The target was a GGDEF domain-containing protein from an Actinomycetes bacterium, and the sequence used may represent a single domain of it.

Target sequence: MRFEHDGLHDQLTRLAAPPNYYEILRREIALTKRNPTELTAIRIILKSNLPLYEATLISFADLITNSFRYEDAKARLGEYEFGILIRGDLELAEQLSSRLVSRWTIDGTPESTISYSSAKYSEGESAIGFINRLDDQVLTQSDF

Starting minibinder, 64 residues: MKKRLLQQVLDSFREEGPGNHEEWLRREKERKEAELENGEIDRDDYIRYMNKVHFVLMVAKAAQ

This is the structural model for those sequences.
């Protein structure tokens, strides 16, 4: 399984690469200091007991693209890890994540499941602190 | 129990101190490549760690 990128986009999925994602994160945090804009990050893990094919990852990335808004940041952060940034609260993040899960249950592979977590940016929080807090969140698993 | 990945990276960065950030990056990469080659970590562990290294470096450069 290959995870390769040019610093802007992931080669396999064409989602944002990690450097691009973290730069977008920094810009979004800066914008919240000038405007009362809500910012929420979503961490998504695609789990499987069996090796996932590249075609499956491409299909999942396409579903991510179609399940979040154009303006939402959508990135591949590891072989099976994805990151989303939305301008909205935790309720919106949960709604969008649940919709992703529902669509993958229909269109995805039966051996794979989605786990996700969300954190809403807190005023004054550093970018590192925010992502550290997100990484500490308990994942919601999509198993039936 | 286990430190979160970002906290591990941050602790390493702070132990390096105010020095050559490029040298820190090179050392972290070499160390993690060795761990990958000897089976201590898998490829996903390597990728996730190095992404956090670059994230910390990006924040440090922006702070000036």
């Amino acid at each position: 399984m290959r995870f390769e990128h040019d610093g802007l986009h992931d080669q396999l999925t064409r989602l944002a690469a990690p450097p691009n994602y973290y730069e977008i994160l920094r810009r979004e945090i800066a914008l919240t200091k000038r405007n009362p804009t809500e910012l929420t990050a979503i961490r998504i893990i695609l789990k499987s007991n069996l090796p996932l094919y590249e075609a499956t990852l491409i299909s999942f990335a396409d579903l991510i693209t179609n399940s979040f808004r154009y303006e939402d940041a959508k990135a591949r952060l590891g072989e099976y890890e994805f990151g989303i940034l939305i301008r909205g609260d935790l309720e919106l993040a949960e709604q969008l994540s649940s919709r992703l899960v529902s669509r993958w249950t229909i269109d995805g592979t039966p051996e794979s499941t989605i786990s996700y977590s969300s954190a809403k940016y807190s005023e004054g929080e550093s970018a590192i602190g925010f992502i550290n807090r997100l990484d500490d969140q308990v994942l919601t698993q999509s198993d039936f | 129990m286990k430190k979160r990945l970002l906290q591990q990276v941050l602790d390493s960065f702070r132990e390096e101190g105010p020095g050559n950030h490029e040298e820190w990056l090179r050392r972290e990469k070499e160390r993690k490549e060795a761990e990958l080659e000897n089976g201590e970590i898998d490829r996903d562990d390597y990728i996730r760690y190095m992404n956090k290294v670059h994230f910390v470096l990006m924040v440090a450069k922006a702070a000036q």

The site on the target included two helical stretches, one running from Pro18 to Arg26 and the other from Ala127 to Asp135. Loop residues such as Phe3, Leu77 and Glu79 and the strand residue Glu81 also contributed. All structures and outcomes described here were predicted by computation, and none was tested by experiment. Each mutant was built from, and compared with, the best design up to that point, called the working design.

The first mutant carried Met58→Ile in the binder's third helix. The starting design could not be placed reliably on the target, so Met58 had no assignable partners. The mutant was predicted to gain a great deal of affinity and became the working design. Ile58 lay against the target's Pro19, Tyr22, Glu23 and Arg26. Isoleucine is branched and less flexible than methionine, and it probably made a firmer fit with the two rings and the nonpolar stems of the charged side chains.

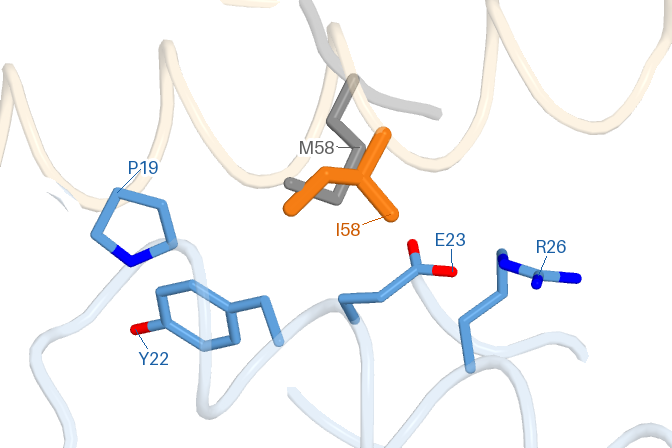
Met58→Ile, with the old side chain in gray, the new one in orange, and target residues Pro19, Tyr22, Glu23 and Arg26 in blue. Here and below, any dashes link polar atoms that lie close in one sampled model; some don't hold up in repeat predictions, and the text doesn't count them.

The next mutant combined Leu6→Tyr with Ile58→Gln. Leu6, in the first helix, had touched the target's Ile128, Ile131 and Asn132, while Ile58 occupied the patch just described. Against the working design, this mutant ranked far lower for predicted binding and was discarded. It had no dependable binding position. A polar glutamine may have suited the patch poorly, or the tyrosine may have been too bulky, but the two effects could not be separated.

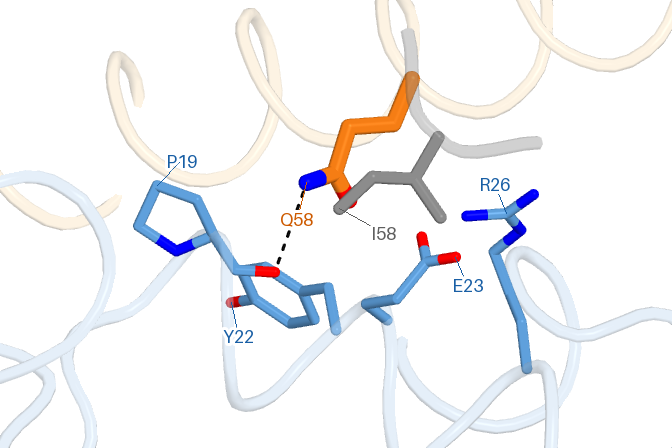
Ile58→Gln beside target residues Pro19, Tyr22, Glu23 and Arg26.

Ala62→Met changed a residue near the end of the third helix that had rested against the target's Arg26. The binder with this mutation was predicted to underperform the working design, and alanine stayed. No reliable complex emerged, perhaps because the space beside Arg26 admitted a methyl group more readily than a long side chain.

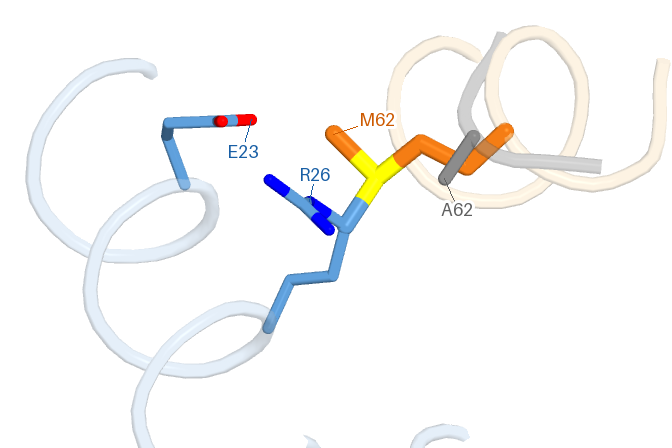
Ala62→Met beside target residues Glu23 and Arg26.

Ile47→Met and Phe55→Tyr were made together in the third helix. Ile47 had contacted the target's Phe3, and Phe55 had reached both helical stretches through Tyr22, Ala127, Ile128 and Ile131. Of the two designs, the better predicted binder was by far the working design, which was retained. The mutant's placement was uncertain. Tyrosine adds a hydroxyl that is costly to bury among nonpolar groups, although the methionine could also have been responsible.

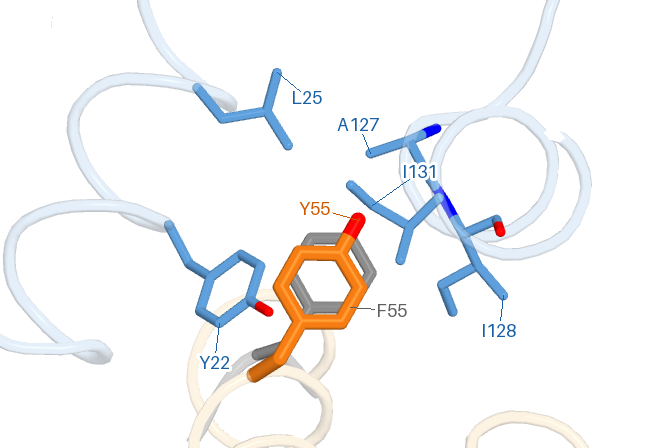
Phe55→Tyr among target residues Tyr22, Leu25, Ala127, Ile128 and Ile131.

Asn51→Met replaced a third-helix residue that had touched the target's Pro18 and Tyr22 and formed a hydrogen bond to the backbone of Leu77. The mutant was predicted to lose much affinity and was set aside. It could not be positioned with confidence. Methionine cannot reproduce the hydrogen bonding of an amide, which suggested that the link to the backbone helped to locate the helix.

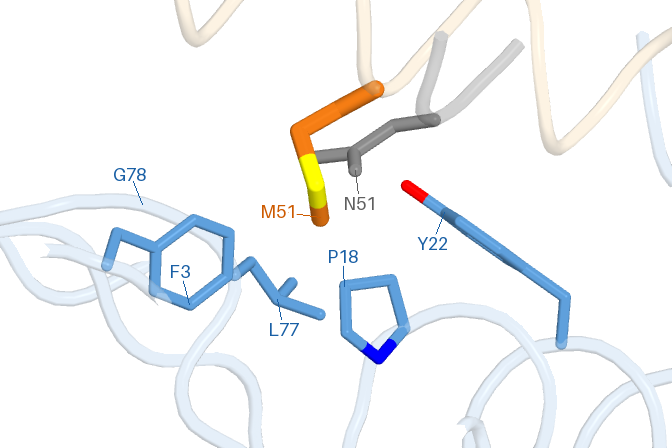
Asn51→Met near target residues Phe3, Pro18, Tyr22, Leu77 and Gly78.

At the adjacent position, Lys52→Tyr replaced a lysine that had formed a salt bridge with the target's Asp135. Compared with the working design, the mutant ranked higher for predicted binding and was carried forward. Tyr52 engaged the same aspartate through a hydrogen bond, and the binder's Phe55 now also reached the target's Leu25. In exchange, binder residues Arg4 and Leu6 lost contact with the target's Asn132 and Ile131, respectively. Tyrosine probably helped by keeping a polar link while offering a rigid ring beside the hydrophobic surface.

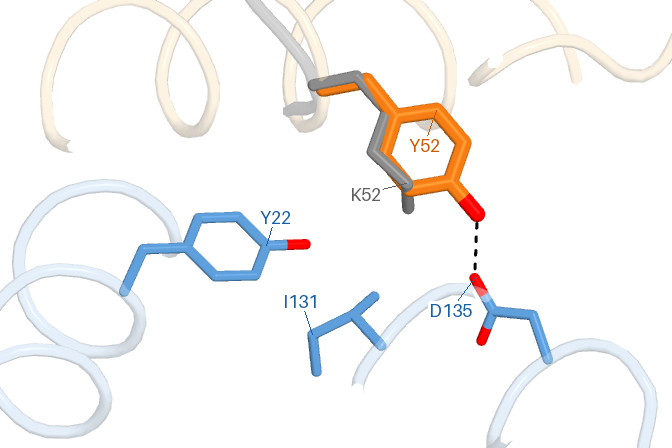
Lys52→Tyr with target residues Tyr22, Ile131 and Asp135.

Arg4→Val was then paired with Leu6→Ser. Arg4, in the loop before the first helix, had made a salt bridge with the target's Asp136, and Leu6 still touched Ile128 and Asn132. This binder was predicted to fall far short of the working design and was dropped. Val4 found no lasting partner, Ser6 formed a hydrogen bond to Asn132, and the binder's Val56 met Ile128. These gains apparently did not offset the loss of the salt bridge, the leucine's nonpolar contact, or both.

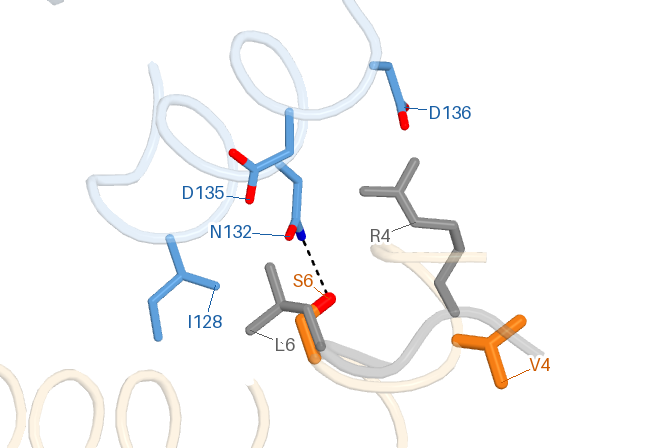
Arg4→Val and Leu6→Ser with target residues Ile128, Asn132, Asp135 and Asp136.

Another mutant joined Arg4→Pro to Val59→Leu. Arg4 had paired with the target's Asp136, while Val59, in the third helix, had touched only Ile128. Between this mutant and the working design, the prediction favored the mutant, and both mutations were kept. Pro4 made no persistent contact and the binder's Leu6 parted from Asn132, but Leu59 extended to the target's Arg26 and Ala127 as well as Ile128. Bridging the two helical stretches was a plausible source of the gain, though an effect of proline on the loop could not be excluded. The salt bridge to Asp136 appeared dispensable in this setting.

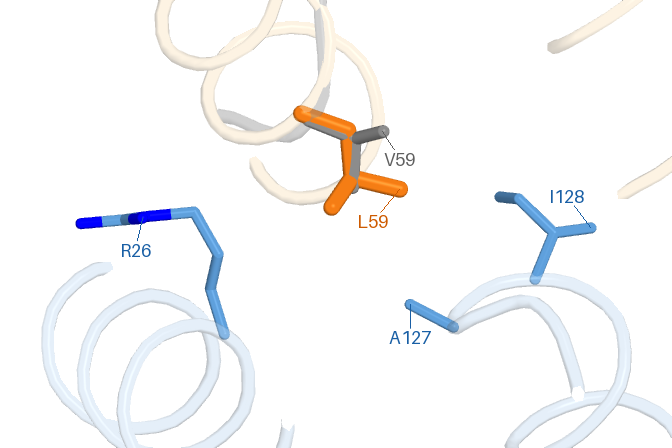
Val59→Leu with target residues Arg26, Ala127 and Ile128.

Leu6→Ala was introduced with Glu37→Ala. By now Leu6 touched only the target's Ile128, and Glu37, in the second helix, had no regular contact with the target. The mutant was expected to gain affinity and became the working design. Ala6 lay against the target's Ile131, while the binder's Pro4 touched Asn132 and its Gln7 formed a hydrogen bond to that residue. The target's Tyr22 also exchanged contact with the binder's Asn51 for contact with Tyr52. A small nonpolar side chain may have let the first helix settle more favorably, but this pair alone could not assign the credit.

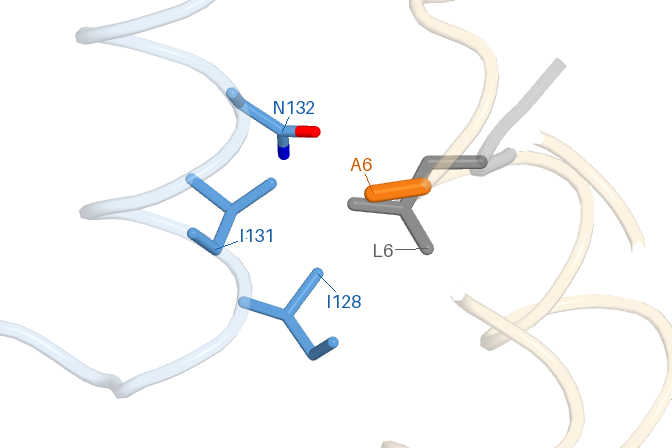
Leu6→Ala with target residues Ile128, Ile131 and Asn132.

Tyr52→Ala and Phe55→Lys replaced two aromatic residues one helical turn apart. Tyr52 had contacted the target's Tyr22 and Ile131 and bonded to Asp135, and Phe55 had sat among Tyr22, Leu25, Ala127, Ile128 and Ile131. Set against the working design, the mutant ranked far lower for computed binding and was rejected. No trustworthy arrangement of the complex was found. Removing both rings and directing a charge toward a hydrophobic surface probably disrupted the center of the interface.

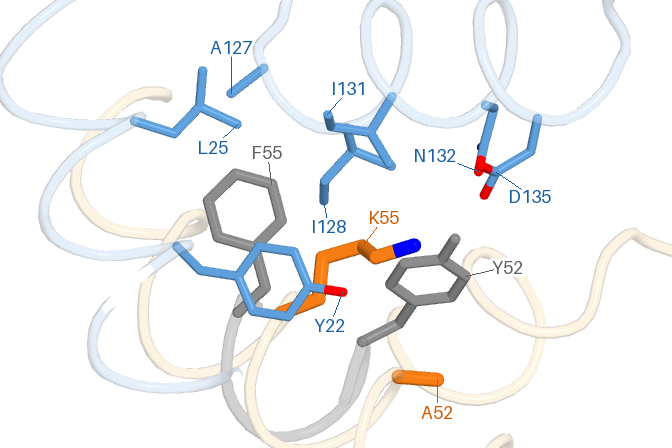
Tyr52→Ala and Phe55→Lys with target residues including Tyr22, Leu25, Ile128, Ile131 and Asp135.

Arg43→Met came with Ile58→Val. The binder's Arg43, in the third helix, had lain along the target's Glu79 in a salt bridge, and Ile58 had covered Pro19, Tyr22, Glu23 and Arg26. In predicted binding the mutant greatly underperformed the working design, so neither mutation was kept. Met43 only grazed the target's Arg2 and Glu79, and Val58 did not reach Pro19. Among other shifts, the binder's Pro4 and Gln7 lost their hold on Asn132. Loss of the charge pair, reduced packing at position 58, or both could have explained the result.

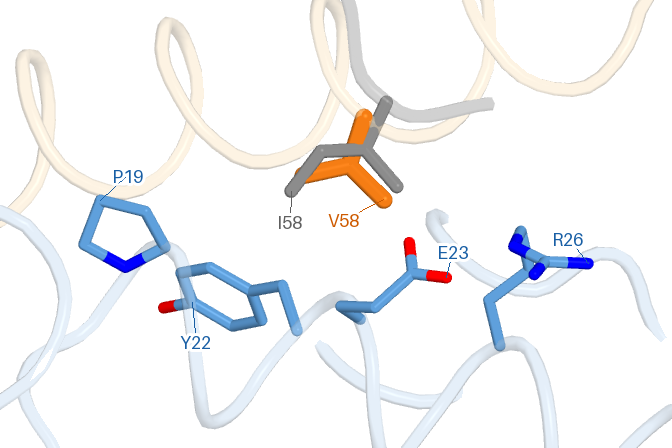
Ile58→Val beside target residues Pro19, Tyr22, Glu23 and Arg26.

Gly17→Lys, in a loop, was combined with His54→Gly, in the third helix. Neither original residue had been in sustained contact with the target. Of mutant and working design, the better modelled binder was the mutant, and both mutations were adopted. The new residues made no sustained contact either, and the binder's Ile58 no longer touched the target's Pro19. The contacts did not explain this improvement.

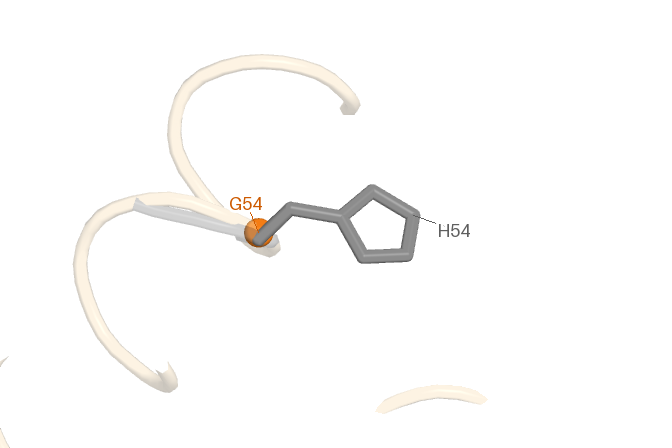
His54→Gly, with no target residue near enough to be drawn.

Ile58→Met and Leu59→Ile altered neighboring residues. Ile58 had contacted the target's Tyr22, Glu23 and Arg26, and Leu59 had spanned Arg26, Ala127 and Ile128. A large loss of affinity was predicted, and the working design stood. Met58 reached Pro19 but left Tyr22, while Ile59 retained only Ile128. The binder's Ala62 also parted from Arg26, although its Phe55 gained that contact and its Arg48 met the target's Glu81. Either mutation could have been harmful, since one restored the starting methionine and the other recalled the limited reach of valine.

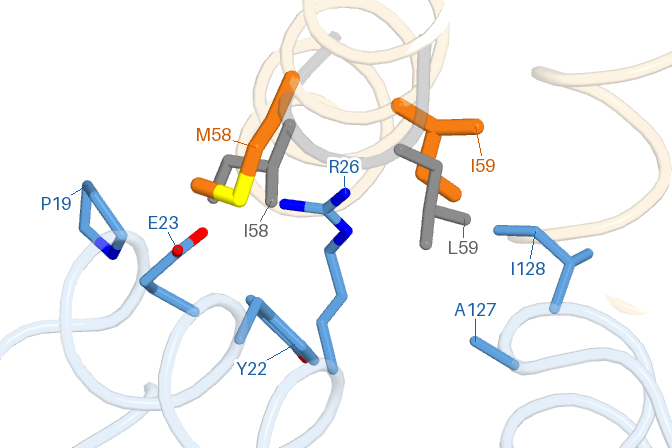
Ile58→Met and Leu59→Ile with target residues Pro19, Tyr22, Glu23, Arg26, Ala127 and Ile128.

In the first helix, Ala6→Met was paired with Leu10→Val. Ala6 had touched the target's Ile131, and Leu10 its Ile128. Benchmarked against the working design, the mutant ranked lower for predicted binding and was not retained. Val10 kept the contact with Ile128, and Met6 spread over Ile128, Ile131 and Asn132. However, the binder's Pro4 left Asn132, and Gln7 lost its hydrogen bonds to that residue, including one involving the backbone. The larger side chain at position 6 may have gained contacts at its neighbors' expense.

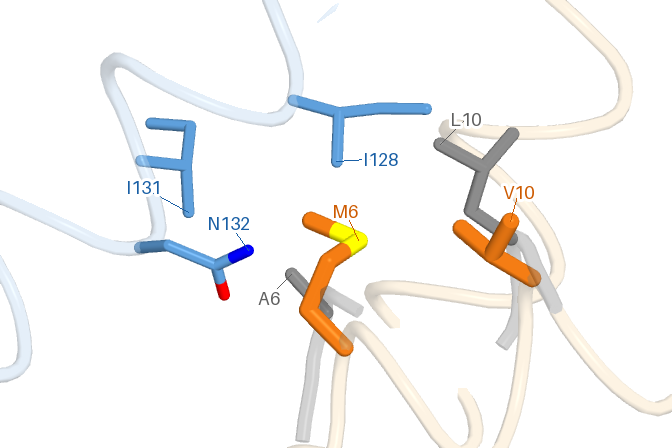
Ala6→Met and Leu10→Val with target residues Ile128, Ile131 and Asn132.

Phe55→Ser changed only the residue seated among the target's Tyr22, Leu25, Ala127, Ile128 and Ile131. The resulting binder was predicted to trail the working design by a wide margin, and phenylalanine remained. The mutant had no well-defined position on the target. A small polar side chain presumably left the hydrophobic patch uncovered, and here the loss could be attributed to position 55 alone.

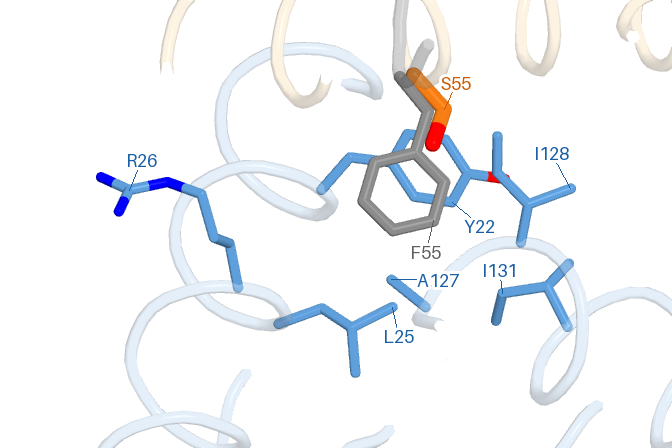
Phe55→Ser among target residues Tyr22, Leu25, Arg26, Ala127, Ile128 and Ile131.

Phe55→Tyr was next combined with Ile58→Val. Phe55 had occupied the same hydrophobic patch, with Ile58 alongside on the target's Tyr22, Glu23 and Arg26. Of the two designs, the working design was much the better predicted binder and was kept. The mutant yielded no reliable complex. Each mutation had now appeared in two unfavorable pairs, consistent with a poorly tolerated hydroxyl at position 55 and too little bulk at 58, but neither had been examined alone.

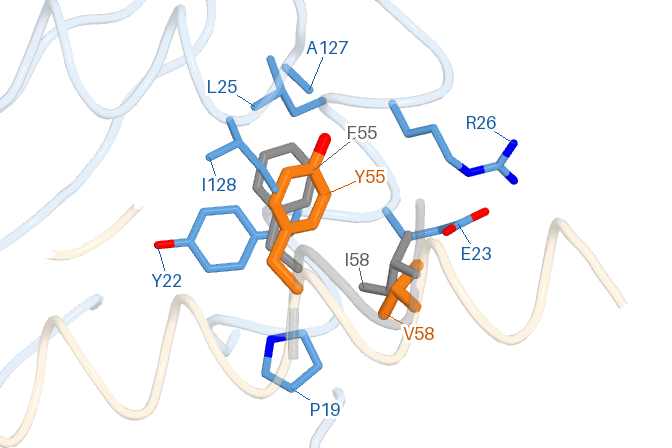
Phe55→Tyr and Ile58→Val with target residues including Tyr22, Glu23, Leu25, Arg26 and Ile128.

Ala6→Leu restored the starting residue where alanine had touched the target's Ile131. The mutant was predicted to suffer a large loss of affinity, and alanine was retained. Leu6 contacted Ile128, Ile131 and Asn132, and the binder's Ile58 regained the target's Pro19. As in the Met6 mutant, however, the binder's Pro4 and Gln7 lost their interactions with Asn132. This single mutation supported the inference that bulk at position 6 interfered with the hydrogen bonds of the adjacent glutamine.

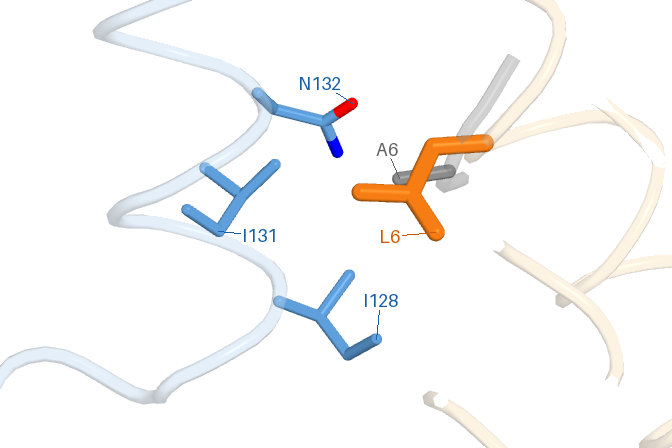
Ala6→Leu with target residues Ile128, Ile131 and Asn132.

The best design overall was therefore the one completed by Gly17→Lys and His54→Gly, which also carried Arg4→Pro, Leu6→Ala, Glu37→Ala, Lys52→Tyr, Met58→Ile and Val59→Leu. It was predicted to bind far better than the starting design, and its interface was modelled with confidence.

Final sequence: MKKPLAQQVLDSFREEKPGNHEEWLRREKERKEAELANGEIDRDDYIRYMNYVGFVLILAKAAQ

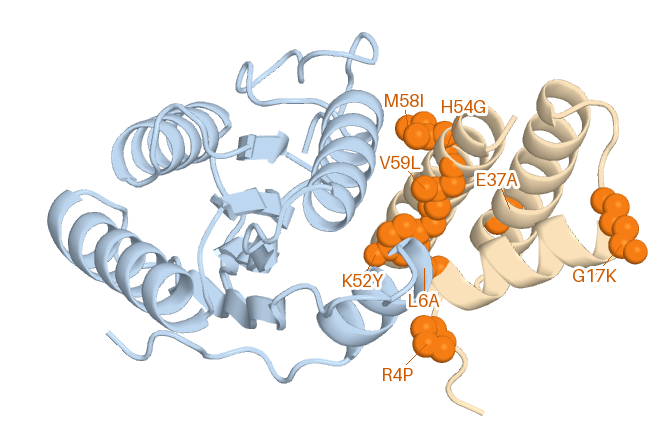
The final complex, with the target in pale blue, the binder in pale orange, and side chains that differ from the start as orange spheres.

For this target, the predictions favored a binder whose third helix laid closely fitted nonpolar side chains across both helical stretches. Phenylalanine at binder position 55 covered the central hydrophobic patch, isoleucine at 58 met the target's Tyr22, Glu23 and Arg26, leucine at 59 bridged Arg26 and Ile128, and alanine suited position 62. Polar groups were favored where they had partners, with asparagine at 51 bonding to the backbone of the target's Leu77 and tyrosine at 52 to Asp135. The binder's Arg43 paired with Glu79, its Ile47 touched Phe3, and its Arg48 paired with Glu81 and Asp135, although their individual contributions were not established.

In the first helix, the predictions favored a small nonpolar residue at position 6, alongside a glutamine at 7 that could form hydrogen bonds to the target's Asn132. They argued most directly against leucine at 6, serine at 55, and methionine at 51, 58 or 62. Evidence from paired mutations also discouraged tyrosine or lysine at 55, glutamine or valine at 58, and serine, methionine or tyrosine at 6. A larger side chain was best avoided where its added contacts came at the cost of neighboring hydrogen bonds.